# Substitutions in an antibody Fv against a bacterial GH39 protein

The most distinctive residue of this site was a helical arginine, which the starting antibody surrounded with acidic and polar groups from its light chain. It belonged to a bacterial protein assigned to glycoside hydrolase family GH39, and the sequence used may be just one domain of that protein.

Target sequence: MAAHVYLSPYYFSKLFKKYQGIGFNAWVNHQRMVSAKELLCHSDWSIASIARNLGFSQTSYFCKVFRQAYQVTPQAYRQQINARSQTEPF

Starting Fv: VH: EVQLEESGPELVRPGTSVKISCKASGYIFIFNTIGWVKQRPGHGFEWIGDISPLDGMITNNEKFRGKAILTADTSSSTAYMQLSSLTSEDSAVYFCARGNKELLGKDYWGQGTSVTVSS VL: DIVLTQAAFSNPVTLGASASISCRSSKSLLDSDGITYLYWYLQKPGQSPQLLIYQASNRASGAPDRFSGSGSGTDFTLRISRVEAEDVGVYYCAQNLDLPVTFGGGTKLEIK

In silico complex, binder last:
């Protein structure tokens, strides 16, 4: 959502927290997780490369945030998706 | 005050479909997953799958792929599970449960929806 | 799939005594992040499951302090001090280390 409207991070954080009941950093991390899912599905980038691209200085922290969002590790998710591509052409 | 309210009992015929709802309240719906779990005697609990309402991402038990279709409607804070091609083996109690992002496990459960498949 | 094994029945206990329920995993549930992904649930008669213990040893919100979890790797124990009548039900362990998420077969607590 932030990708469609660019406001100052500090103004956006205040307005977003009031409206959604969460902090700006928590919202940004959720948007990064949406992007992470897309990269896991549609690229062959390593987990470390995905984390770095999304602004995480440590891959382990990226994996923690991803697991909090989806209840599954990035690797396990990618493995499940890859298995379906091999057994389900569509 | 977290609550998950499932739709009522279903008595259905083999070969048909059924759609169970799970309405969530008391927390931010899009930031926690909703999981579905099947319970029947002799088989204990079987995890069916999880859905993230944020973007619709699904992780499921391959045993139930094709049997169960998970969806979520953020405008109503409701998750759904549709079971297709019903057989007597689908007769069970189905629970929805919130995947807590901090605990990385299911902390609040719906009351359960009984599905009975009868010829 | 990770198999979790529980005995179907606990040893019967008198009210006010301690009880222990065991869960054995086919694979270590300790992950590289230092967290053990083992969960304990109670399902009372006619009710949905309630979370008692998360990540092997942490008491969930709303769980009485007489419940405690312990264990390492593959062997886990739920202990109930001072068993009360409302503790009757089936206790399940569950793991969220690997897909698919799996549950133990459940242990019914019996009071003599």
């Amino acid at each position: 959502m932030a990708a469609h409207v660019y406001l100052s991070p500090y103004y956006f954080s205040k307005l977003f927290k009031k409206y959604q009941g969460i902090g700006f950093n928590a919202w940004v991390n959720h948007q990064r997780m949406v992007s992470a899912k897309e990269l896991l599905c549609h690229s062959d980038w390593s987990i470390a490369s995905i984390a770095r691209n999304l602004g995480f200085s440590q891959t382990s922290y990226f994996c923690k945030v991803f697991r909090q969002a989806y209840q599954v590790t990035p690797q396990a998710y990618r493995q499940q998706i890859n298995a379906r591509s091999q057994t389900e052409p569509f | 005050e977290v609550q998950l309210e499932e739709s009522g009992p279903e008595l259905v015929r083999p070969g048909t479909s059924v759609k169970i709802s799970c309405k969530a309240s008391g927390y931010i719906f899009i930031f926690n997953t909703i999981g579905w779990v099947k319970q029947r005697p002799g088989h204990g609990f079987e995890w069916i799958g999880d859905i993230s309402p944020l973007d619709g991402m699904i992780t499921n038990n391959e045993k139930f792929r094709g049997k169960a279709i998970l969806t979520a409607d953020t405008s109503s804070s409701t998750a759904y599970m549709q079971l297709s091609s019903l057989t007597s083996e689908d007769s069970a109690v189905y629970f929805c449960a919130r995947g807590n992002k901090e605990l990385l496990g299911k902390d609040y459960w719906g009351q359960g929806t009984s599905v009975t498949v009868s010829s | 799939d990770i198999v979790l094994t529980q005995a179907a029945f606990s040893n019967p206990v008198t009210l006010g005594a301690s009880a222990s329920i065991s869960c054995r995993s086919s694979k270590s549930l300790l992950d590289s992040d230092g967290i053990t992904y083992l969960y304990w649930y109670l399902q009372k008669p006619g009710q949905s499951p309630q979370l008692l213990i998360y990540q092997a040893s942490n008491r969930a919100s709303g769980a009485p302090d007489r419940f405690s979890g312990s264990g390492s790797g593959t062997d886990f124990t739920l202990r109930i001090s001072r068993v009360e009548a409302e503790d009757v039900g089936v206790y399940y362990c569950a793991q969220n280390l690997d897909l698919p998420v799996t549950f133990g077969g459940g242990t019914k607590l019996e009071i003599k």

Every structure and binding effect described here was predicted by computer, not measured. Numbering runs sequentially along each chain and follows no antibody scheme. Binder residues are marked heavy or light, and all others are the target's.

At the start, the light chain held that arginine, Arg67. Heavy CDR-H1 lay against Ile22 and His30, CDR-H2 covered Val34, Lys37 and Tyr70, and CDR-H3 reached Arg67, Gln68 and Gln71. Each candidate was built on the best design so far, called the reference, and compared with it.

## Heavy Leu54Pro + light Leu99Asn

Heavy Leu54Pro + light Leu99Asn produced far looser predicted binding than the starting reference. Heavy Leu54 in CDR-H2 had rested against His30 and Val34, and light Leu99 in CDR-L3 against Val72 and Ala76. The candidate could not be placed reliably on the target. Proline restricts the backbone and asparagine brings polarity to a greasy patch, so either could have been responsible.

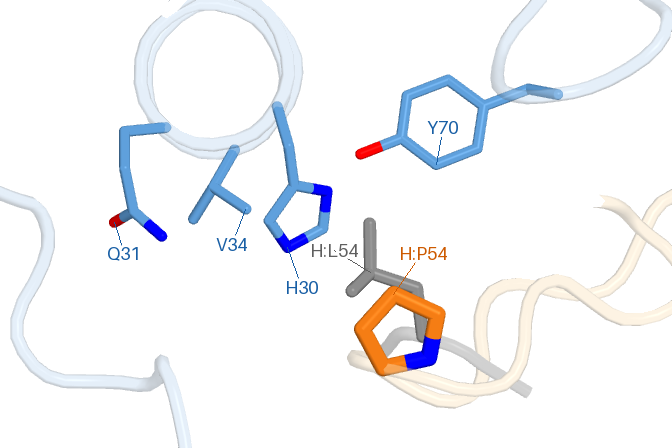
Heavy Leu54Pro near His30, Gln31, Val34 and Tyr70, with the old side chain gray, the new one orange and target residues blue. Here and below, any dashes link polar atoms that lie close in one sampled model; a bond that most other predictions lack is treated as absent in the text.

## Heavy Leu104Tyr

The heavy Leu104Tyr variant performed worse than the reference in the prediction. This CDR-H3 position lay against Arg67 and Gln68 with either side chain, while heavy Phe31 traded His30 for Ala26 and heavy Glu62 leaned onto Arg84. The larger, hydroxyl-bearing ring found no new partner and may have nudged the rest of the interface.

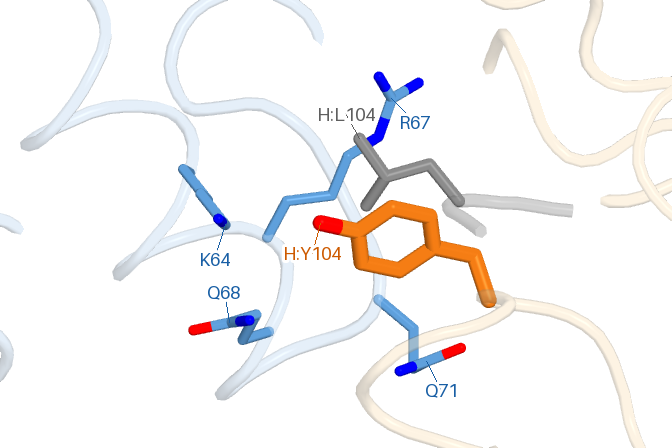
Heavy Leu104Tyr with Lys64, Arg67, Gln68 and Gln71.

## Heavy Gly99Asp

Under heavy Gly99Asp, predicted affinity went down. The CDR-H3 glycine had only grazed Gln71. Aspartate pressed against it, but the backbone hydrogen bond from neighboring heavy Asn100 to Gln71 disappeared. The added side chain probably crowded a spot where the main chain needed to come close.

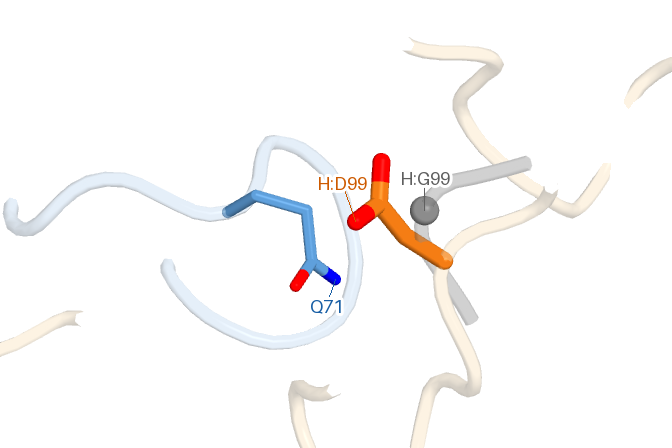
Heavy Gly99Asp beside Gln71.

## Heavy Gly105Asp

Heavy Gly105Asp improved modelled binding, and the candidate became the reference. This glycine, further along CDR-H3, had also only brushed Gln71, whereas the aspartate hydrogen-bonded to it through its backbone. Since the bond did not use the carboxylate, the benefit may have come from steadying the loop in a useful shape.

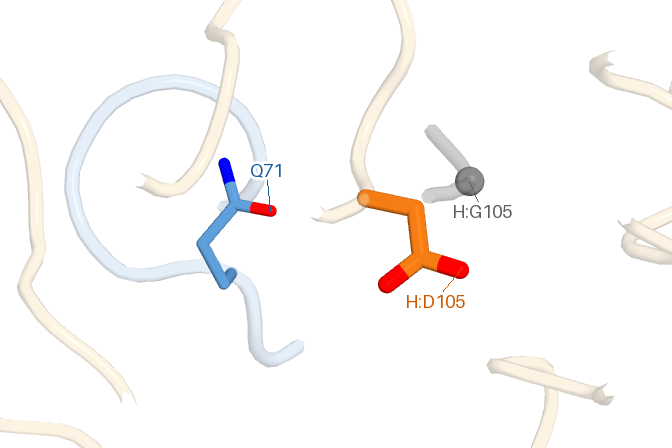
Heavy Gly105Asp beside Gln71.

## Heavy Ile30Val + heavy Phe31Val

Heavy Ile30Val + heavy Phe31Val gave looser predicted binding than the reference. In CDR-H1, heavy position 30 lost its faint touch on Tyr11, and heavy position 31 moved from His30 to Ile22. The pose shifted, with heavy Leu54 and heavy Asp55 leaving Val34 and gaining Tyr19 and His30, respectively. The smaller side chains may have let the binder slide, though their effects could not be separated.

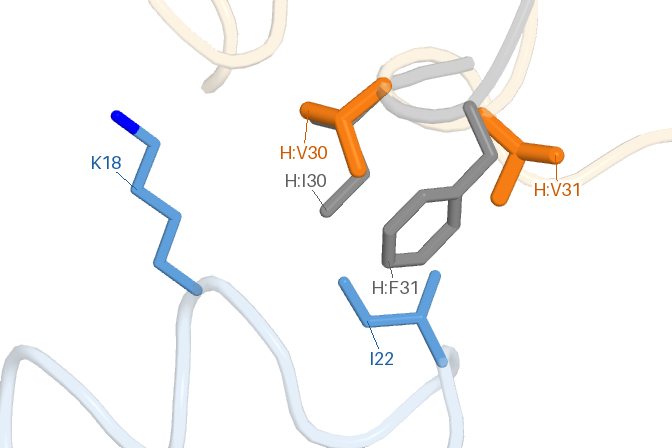
Heavy Ile30Val + heavy Phe31Val near Lys18 and Ile22, with the old binder laid onto the new pose.

## Heavy Gly56Leu + light Asp33Trp

The heavy Gly56Leu + light Asp33Trp variant was predicted to perform far worse than the reference. Heavy Gly56 in CDR-H2 had made no lasting target contact, and light Asp33 in CDR-L1 was by now only at the fringe of Arg67. No trustworthy complex emerged. Leucine might have strained a turn that needed glycine, or tryptophan might have crowded the surroundings of Arg67 while removing a complementary charge.

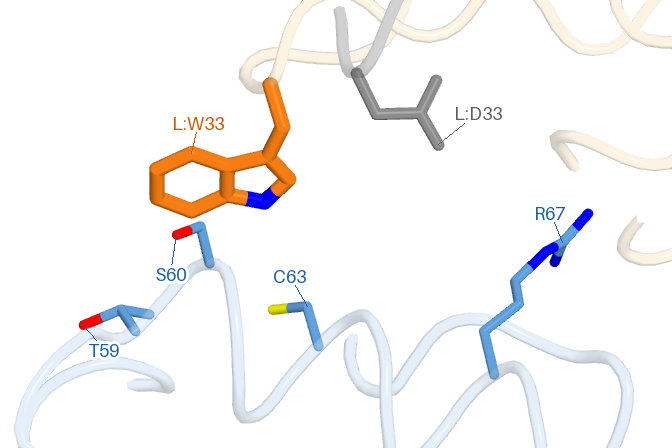
Light Asp33Trp with Thr59, Ser60, Cys63 and Arg67.

## Heavy Phe31Trp

Under heavy Phe31Trp, computed affinity held roughly steady, so the reference stayed. Phenylalanine had sat against His30, while the larger indole lay on Ile22 and Ala26. Heavy Lys101 gained hydrogen bonds to Gln68, but heavy Ile28 left Tyr19 and heavy Leu54 left Val34. The gains and losses appeared to cancel.

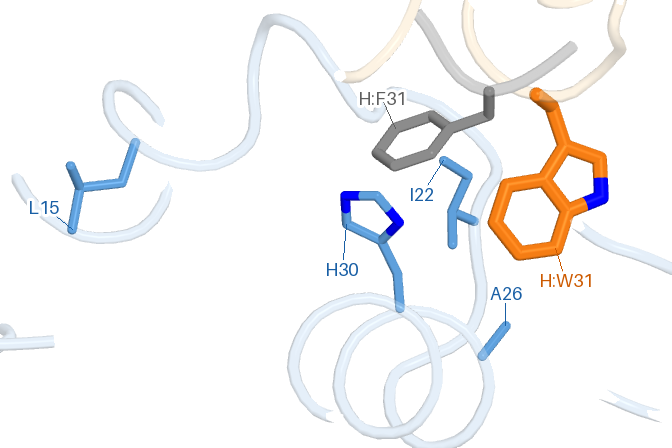
Heavy Phe31Trp with Leu15, Ile22, Ala26 and His30.

## Light Tyr37Phe

Light Tyr37Phe impaired predicted binding. The CDR-L1 tyrosine had both lain against Arg67 and hydrogen-bonded to it, and phenylalanine kept only the ring contact. Because the two differ by just a hydroxyl, this was fairly direct evidence that the hydrogen bond mattered in the model.

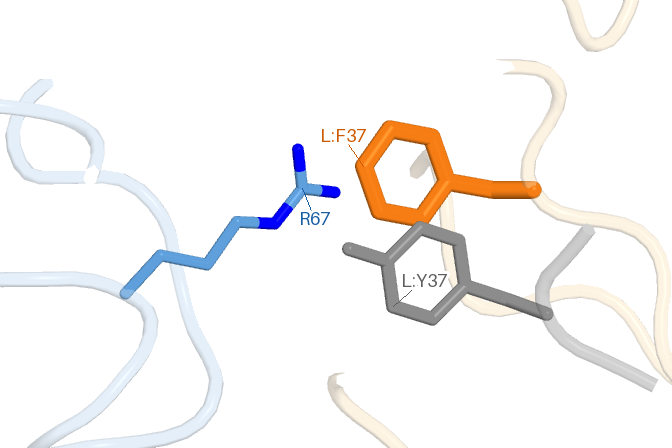
Light Tyr37Phe beside Arg67.

## Light Leu97Ala

Light Leu97Ala produced tighter predicted binding and was carried into the new reference. Both side chains at this CDR-L3 position made only glancing contact with Arg67, so the contacts did not explain the gain. Removing bulk may have eased the loop beside light Asn96, whose backbone bonded to Arg67.

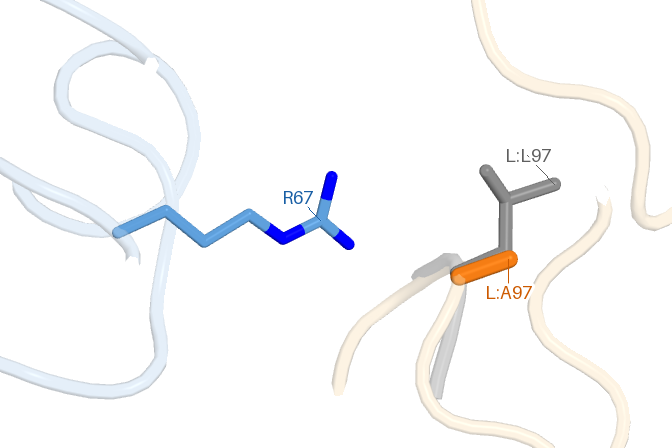
Light Leu97Ala near Arg67.

## Heavy Leu104Ile

The heavy Leu104Ile variant performed far worse than the reference in the model. Isoleucine met Arg67 and Gln68 just as leucine had, so the contacts offered no explanation. It branches closer to the backbone, which may have been awkward for this stretch of CDR-H3.

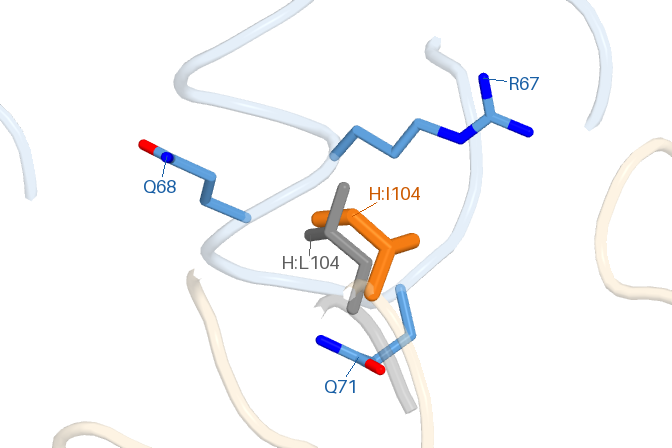
Heavy Leu104Ile with Arg67, Gln68 and Gln71.

## Light Tyr37Trp

Under light Tyr37Trp, expected affinity dropped. The indole still lay against Arg67, but the tyrosine's hydrogen bond was gone, as was the salt bridge from light Asp31 to that arginine. Heavy Lys101 gained a backbone bond to Gln68. As with phenylalanine, an aromatic ring alone seemed unable to replace the tyrosine.

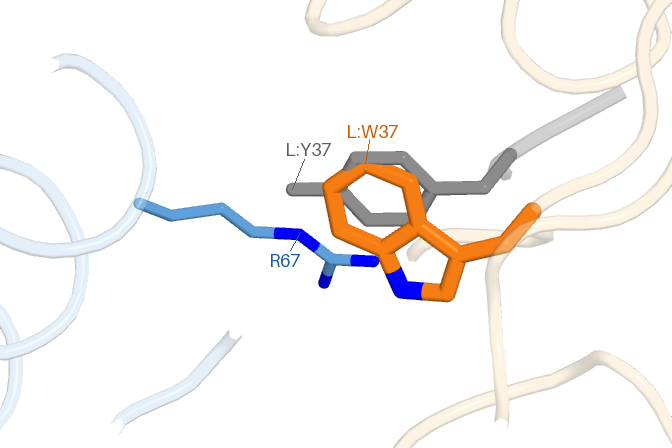
Light Tyr37Trp beside Arg67.

## Heavy Thr33Pro

Heavy Thr33Pro severely impaired predicted binding. The threonine, in CDR-H1, had nestled against Tyr70 and Gln71 at the center of the site, and with proline there was no dependable pose. Proline lacks a backbone NH and constrains the chain, so it may have distorted the base of the loop.

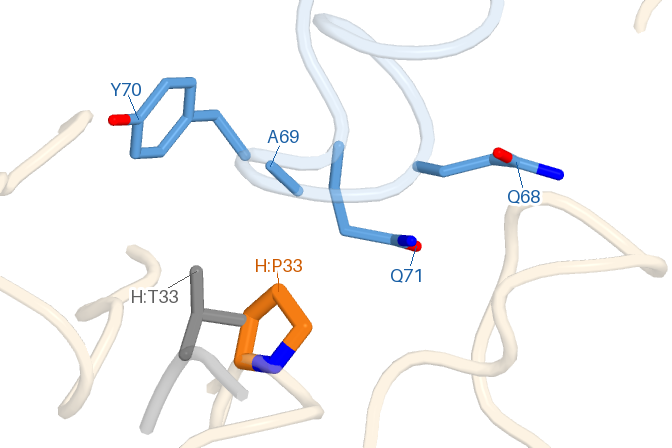
Heavy Thr33Pro with Gln68, Ala69, Tyr70 and Gln71.

## Heavy Phe31Trp + heavy Lys101Arg

Heavy Phe31Trp + heavy Lys101Arg gave tighter modelled binding, and both substitutions entered the reference. Heavy Phe31 had by then been touching Trp27 and His30, and tryptophan kept both while extending to Ile22 and Ala26. In CDR-H3, arginine preserved the lysine's hydrogen bond to His30 and its contact with Gln68. Heavy Ile30 also settled against Trp27 and made a backbone bond to His30, although heavy Asp55 lay less snugly against Lys37.

The broad indole plausibly suited this largely nonpolar helical surface. However, it had been neutral alone on an earlier reference, and the arginine was never tried alone, so the credit belonged to the pair.

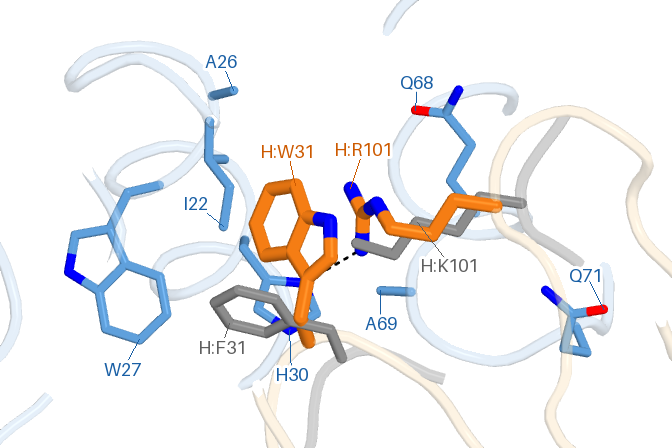
Heavy Phe31Trp + heavy Lys101Arg with Ile22, Ala26, Trp27, His30, Gln68, Ala69 and Gln71.

## Light Asp33Glu

The light Asp33Glu variant was predicted to perform far worse than the reference. Aspartate had skimmed Arg67, whereas the longer glutamate skimmed Ser60. Light Asn96 gained a hydrogen bond to Arg67, but across the interface heavy Ile30 lost Trp27 and His30, and heavy Ile28 traded Tyr19 for Gly21. The charge was unchanged, so the extra length may have disturbed how the whole Fv sat.

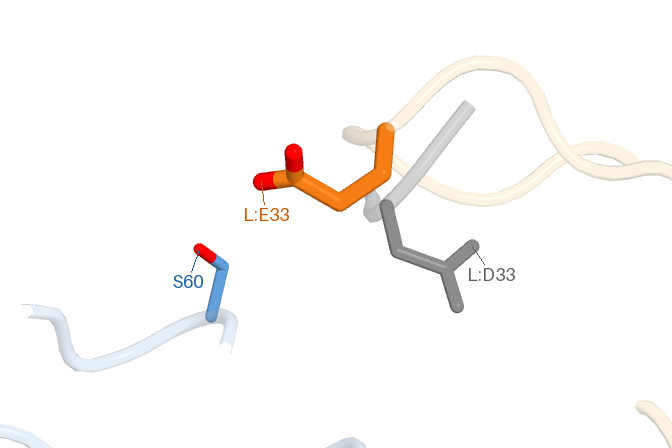
Light Asp33Glu near Ser60, with the old binder laid onto the new pose.

## Heavy Ile28Met

Under heavy Ile28Met, predicted affinity stayed about level, and the reference was kept. Isoleucine at this edge of CDR-H1 had contacted Tyr19 and Ile22, while the flexible methionine reached Trp27. One hydrophobic contact apparently served about as well as another.

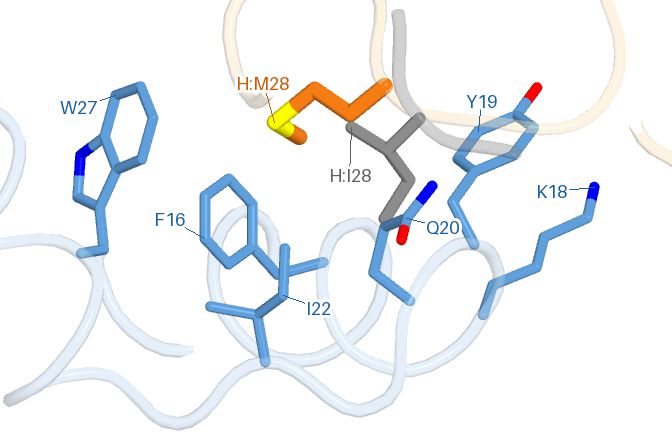
Heavy Ile28Met with Phe16, Lys18, Tyr19, Gln20, Ile22 and Trp27.

## Heavy Leu104Phe

Heavy Leu104Phe had essentially no effect on modelled binding, so leucine stayed. The ring lay against the same Arg67 and Gln68, which argued against size alone as the problem with tyrosine. The position seemed to prefer a nonpolar side chain without branching next to the backbone, although tyrosine and isoleucine had been tested on earlier references.

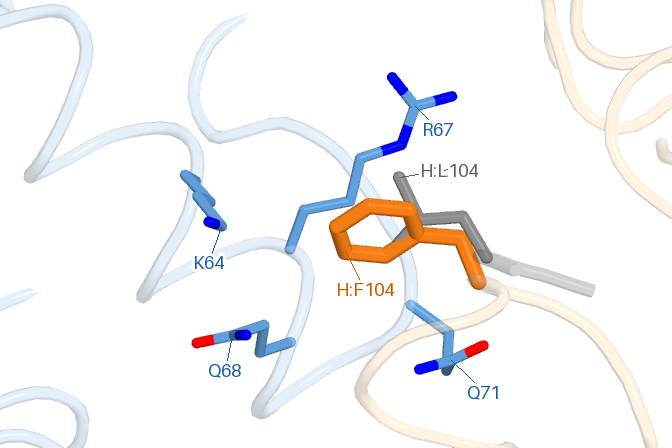
Heavy Leu104Phe with Lys64, Arg67, Gln68 and Gln71.

## Heavy Met57Ile

Heavy Met57Ile produced far looser predicted binding than the reference. The CDR-H2 methionine had stretched across Lys37, Tyr70 and Tyr77, and the shorter isoleucine no longer reached Tyr77. Heavy Ile28 also lost Tyr19, and heavy Ile30 lost Trp27 and His30. Methionine's length and flexibility probably helped seat the heavy chain as a whole.

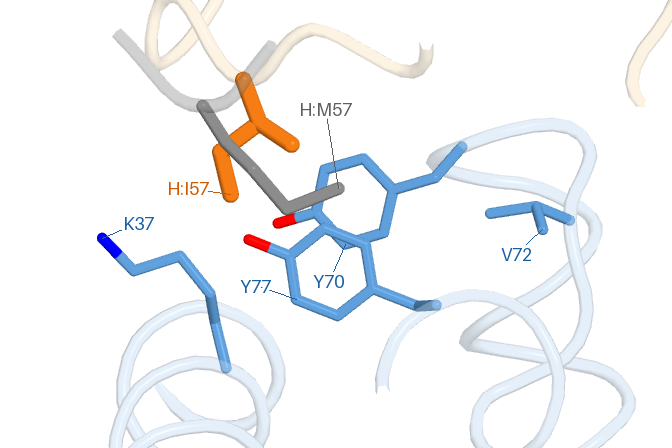
Heavy Met57Ile with Lys37, Tyr70, Val72 and Tyr77.

## Heavy Trp31Tyr + light Asn96Trp

The heavy Trp31Tyr + light Asn96Trp variant performed far worse than the reference in the prediction. The tyrosine kept Ile22 and Ala26 but gave up Trp27 and His30. In CDR-L3, the asparagine's backbone bond to Arg67 vanished, and the tryptophan only brushed Gln71. Heavy Ile30 and heavy Leu54 lost contacts too. Both sides of the interface changed, so neither substitution could be blamed alone.

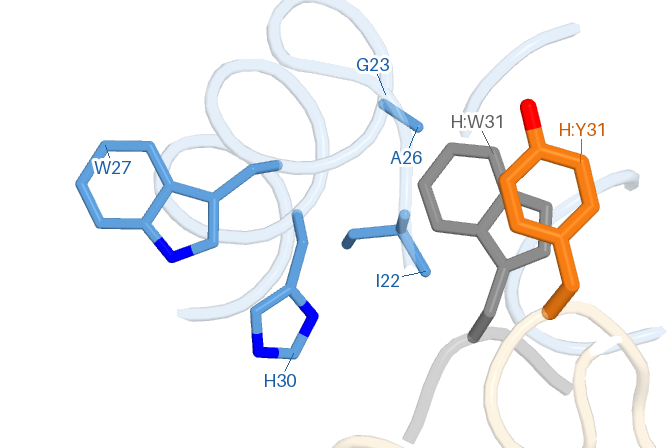
Heavy Trp31Tyr with Ile22, Gly23, Ala26, Trp27 and His30.

## The best design and what the target favored

The best design carried heavy Phe31Trp + heavy Lys101Arg + heavy Gly105Asp + light Leu97Ala. It was predicted to bind far better than the starting Fv, with a confidently modelled interface.

Final Fv: VH: EVQLEESGPELVRPGTSVKISCKASGYIFIWNTIGWVKQRPGHGFEWIGDISPLDGMITNNEKFRGKAILTADTSSSTAYMQLSSLTSEDSAVYFCARGNRELLDKDYWGQGTSVTVSS VL: DIVLTQAAFSNPVTLGASASISCRSSKSLLDSDGITYLYWYLQKPGQSPQLLIYQASNRASGAPDRFSGSGSGTDFTLRISRVEAEDVGVYYCAQNADLPVTFGGGTKLEIK

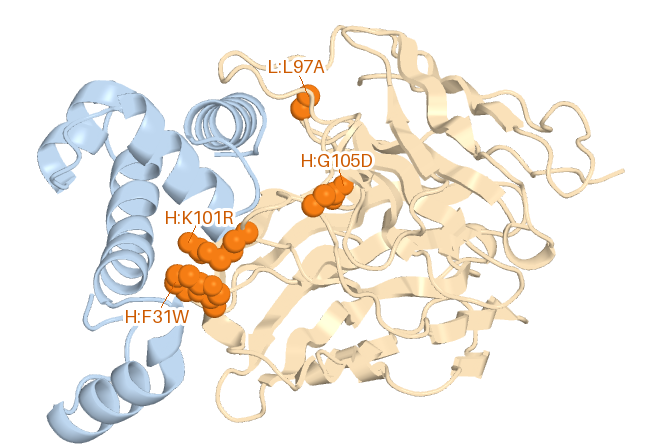
The whole final complex, with the target pale blue, the binder pale orange and the side chains that differ from the start as orange spheres.

Around Arg67, the predictions favored a precise polar arrangement: the hydroxyl of light Tyr37, the charge of light Asp31 and the backbone of light Asn96. Nearby, they preferred the short aspartate to glutamate at light 33, alanine to leucine at light 97, and leucine or phenylalanine at heavy 104. Gln71 was best served by backbone hydrogen bonds from heavy Asn100 and heavy Asp105, with glycine left at heavy 99.

On the surface from Ile22 to His30, the predictions favored tryptophan at heavy 31 paired with arginine at heavy 101, while heavy 28 accepted either isoleucine or methionine. Tyr70 was covered by heavy Thr33, heavy Asp55 and the long, flexible heavy Met57, which also reached Tyr77. Heavy Leu54 and light Leu99 supplied further nonpolar contacts. Salt bridges from heavy Asp55, Glu62 and Arg65 to the target's Lys37, Arg84 and Glu88 persisted but were never tested directly.

The predictions argued against proline at heavy 33, isoleucine at heavy 57 or 104, tyrosine at heavy 104, and rings lacking the hydroxyl at light 37. Even conservative-looking swaps could be costly in the model when they changed a side chain's reach or branching.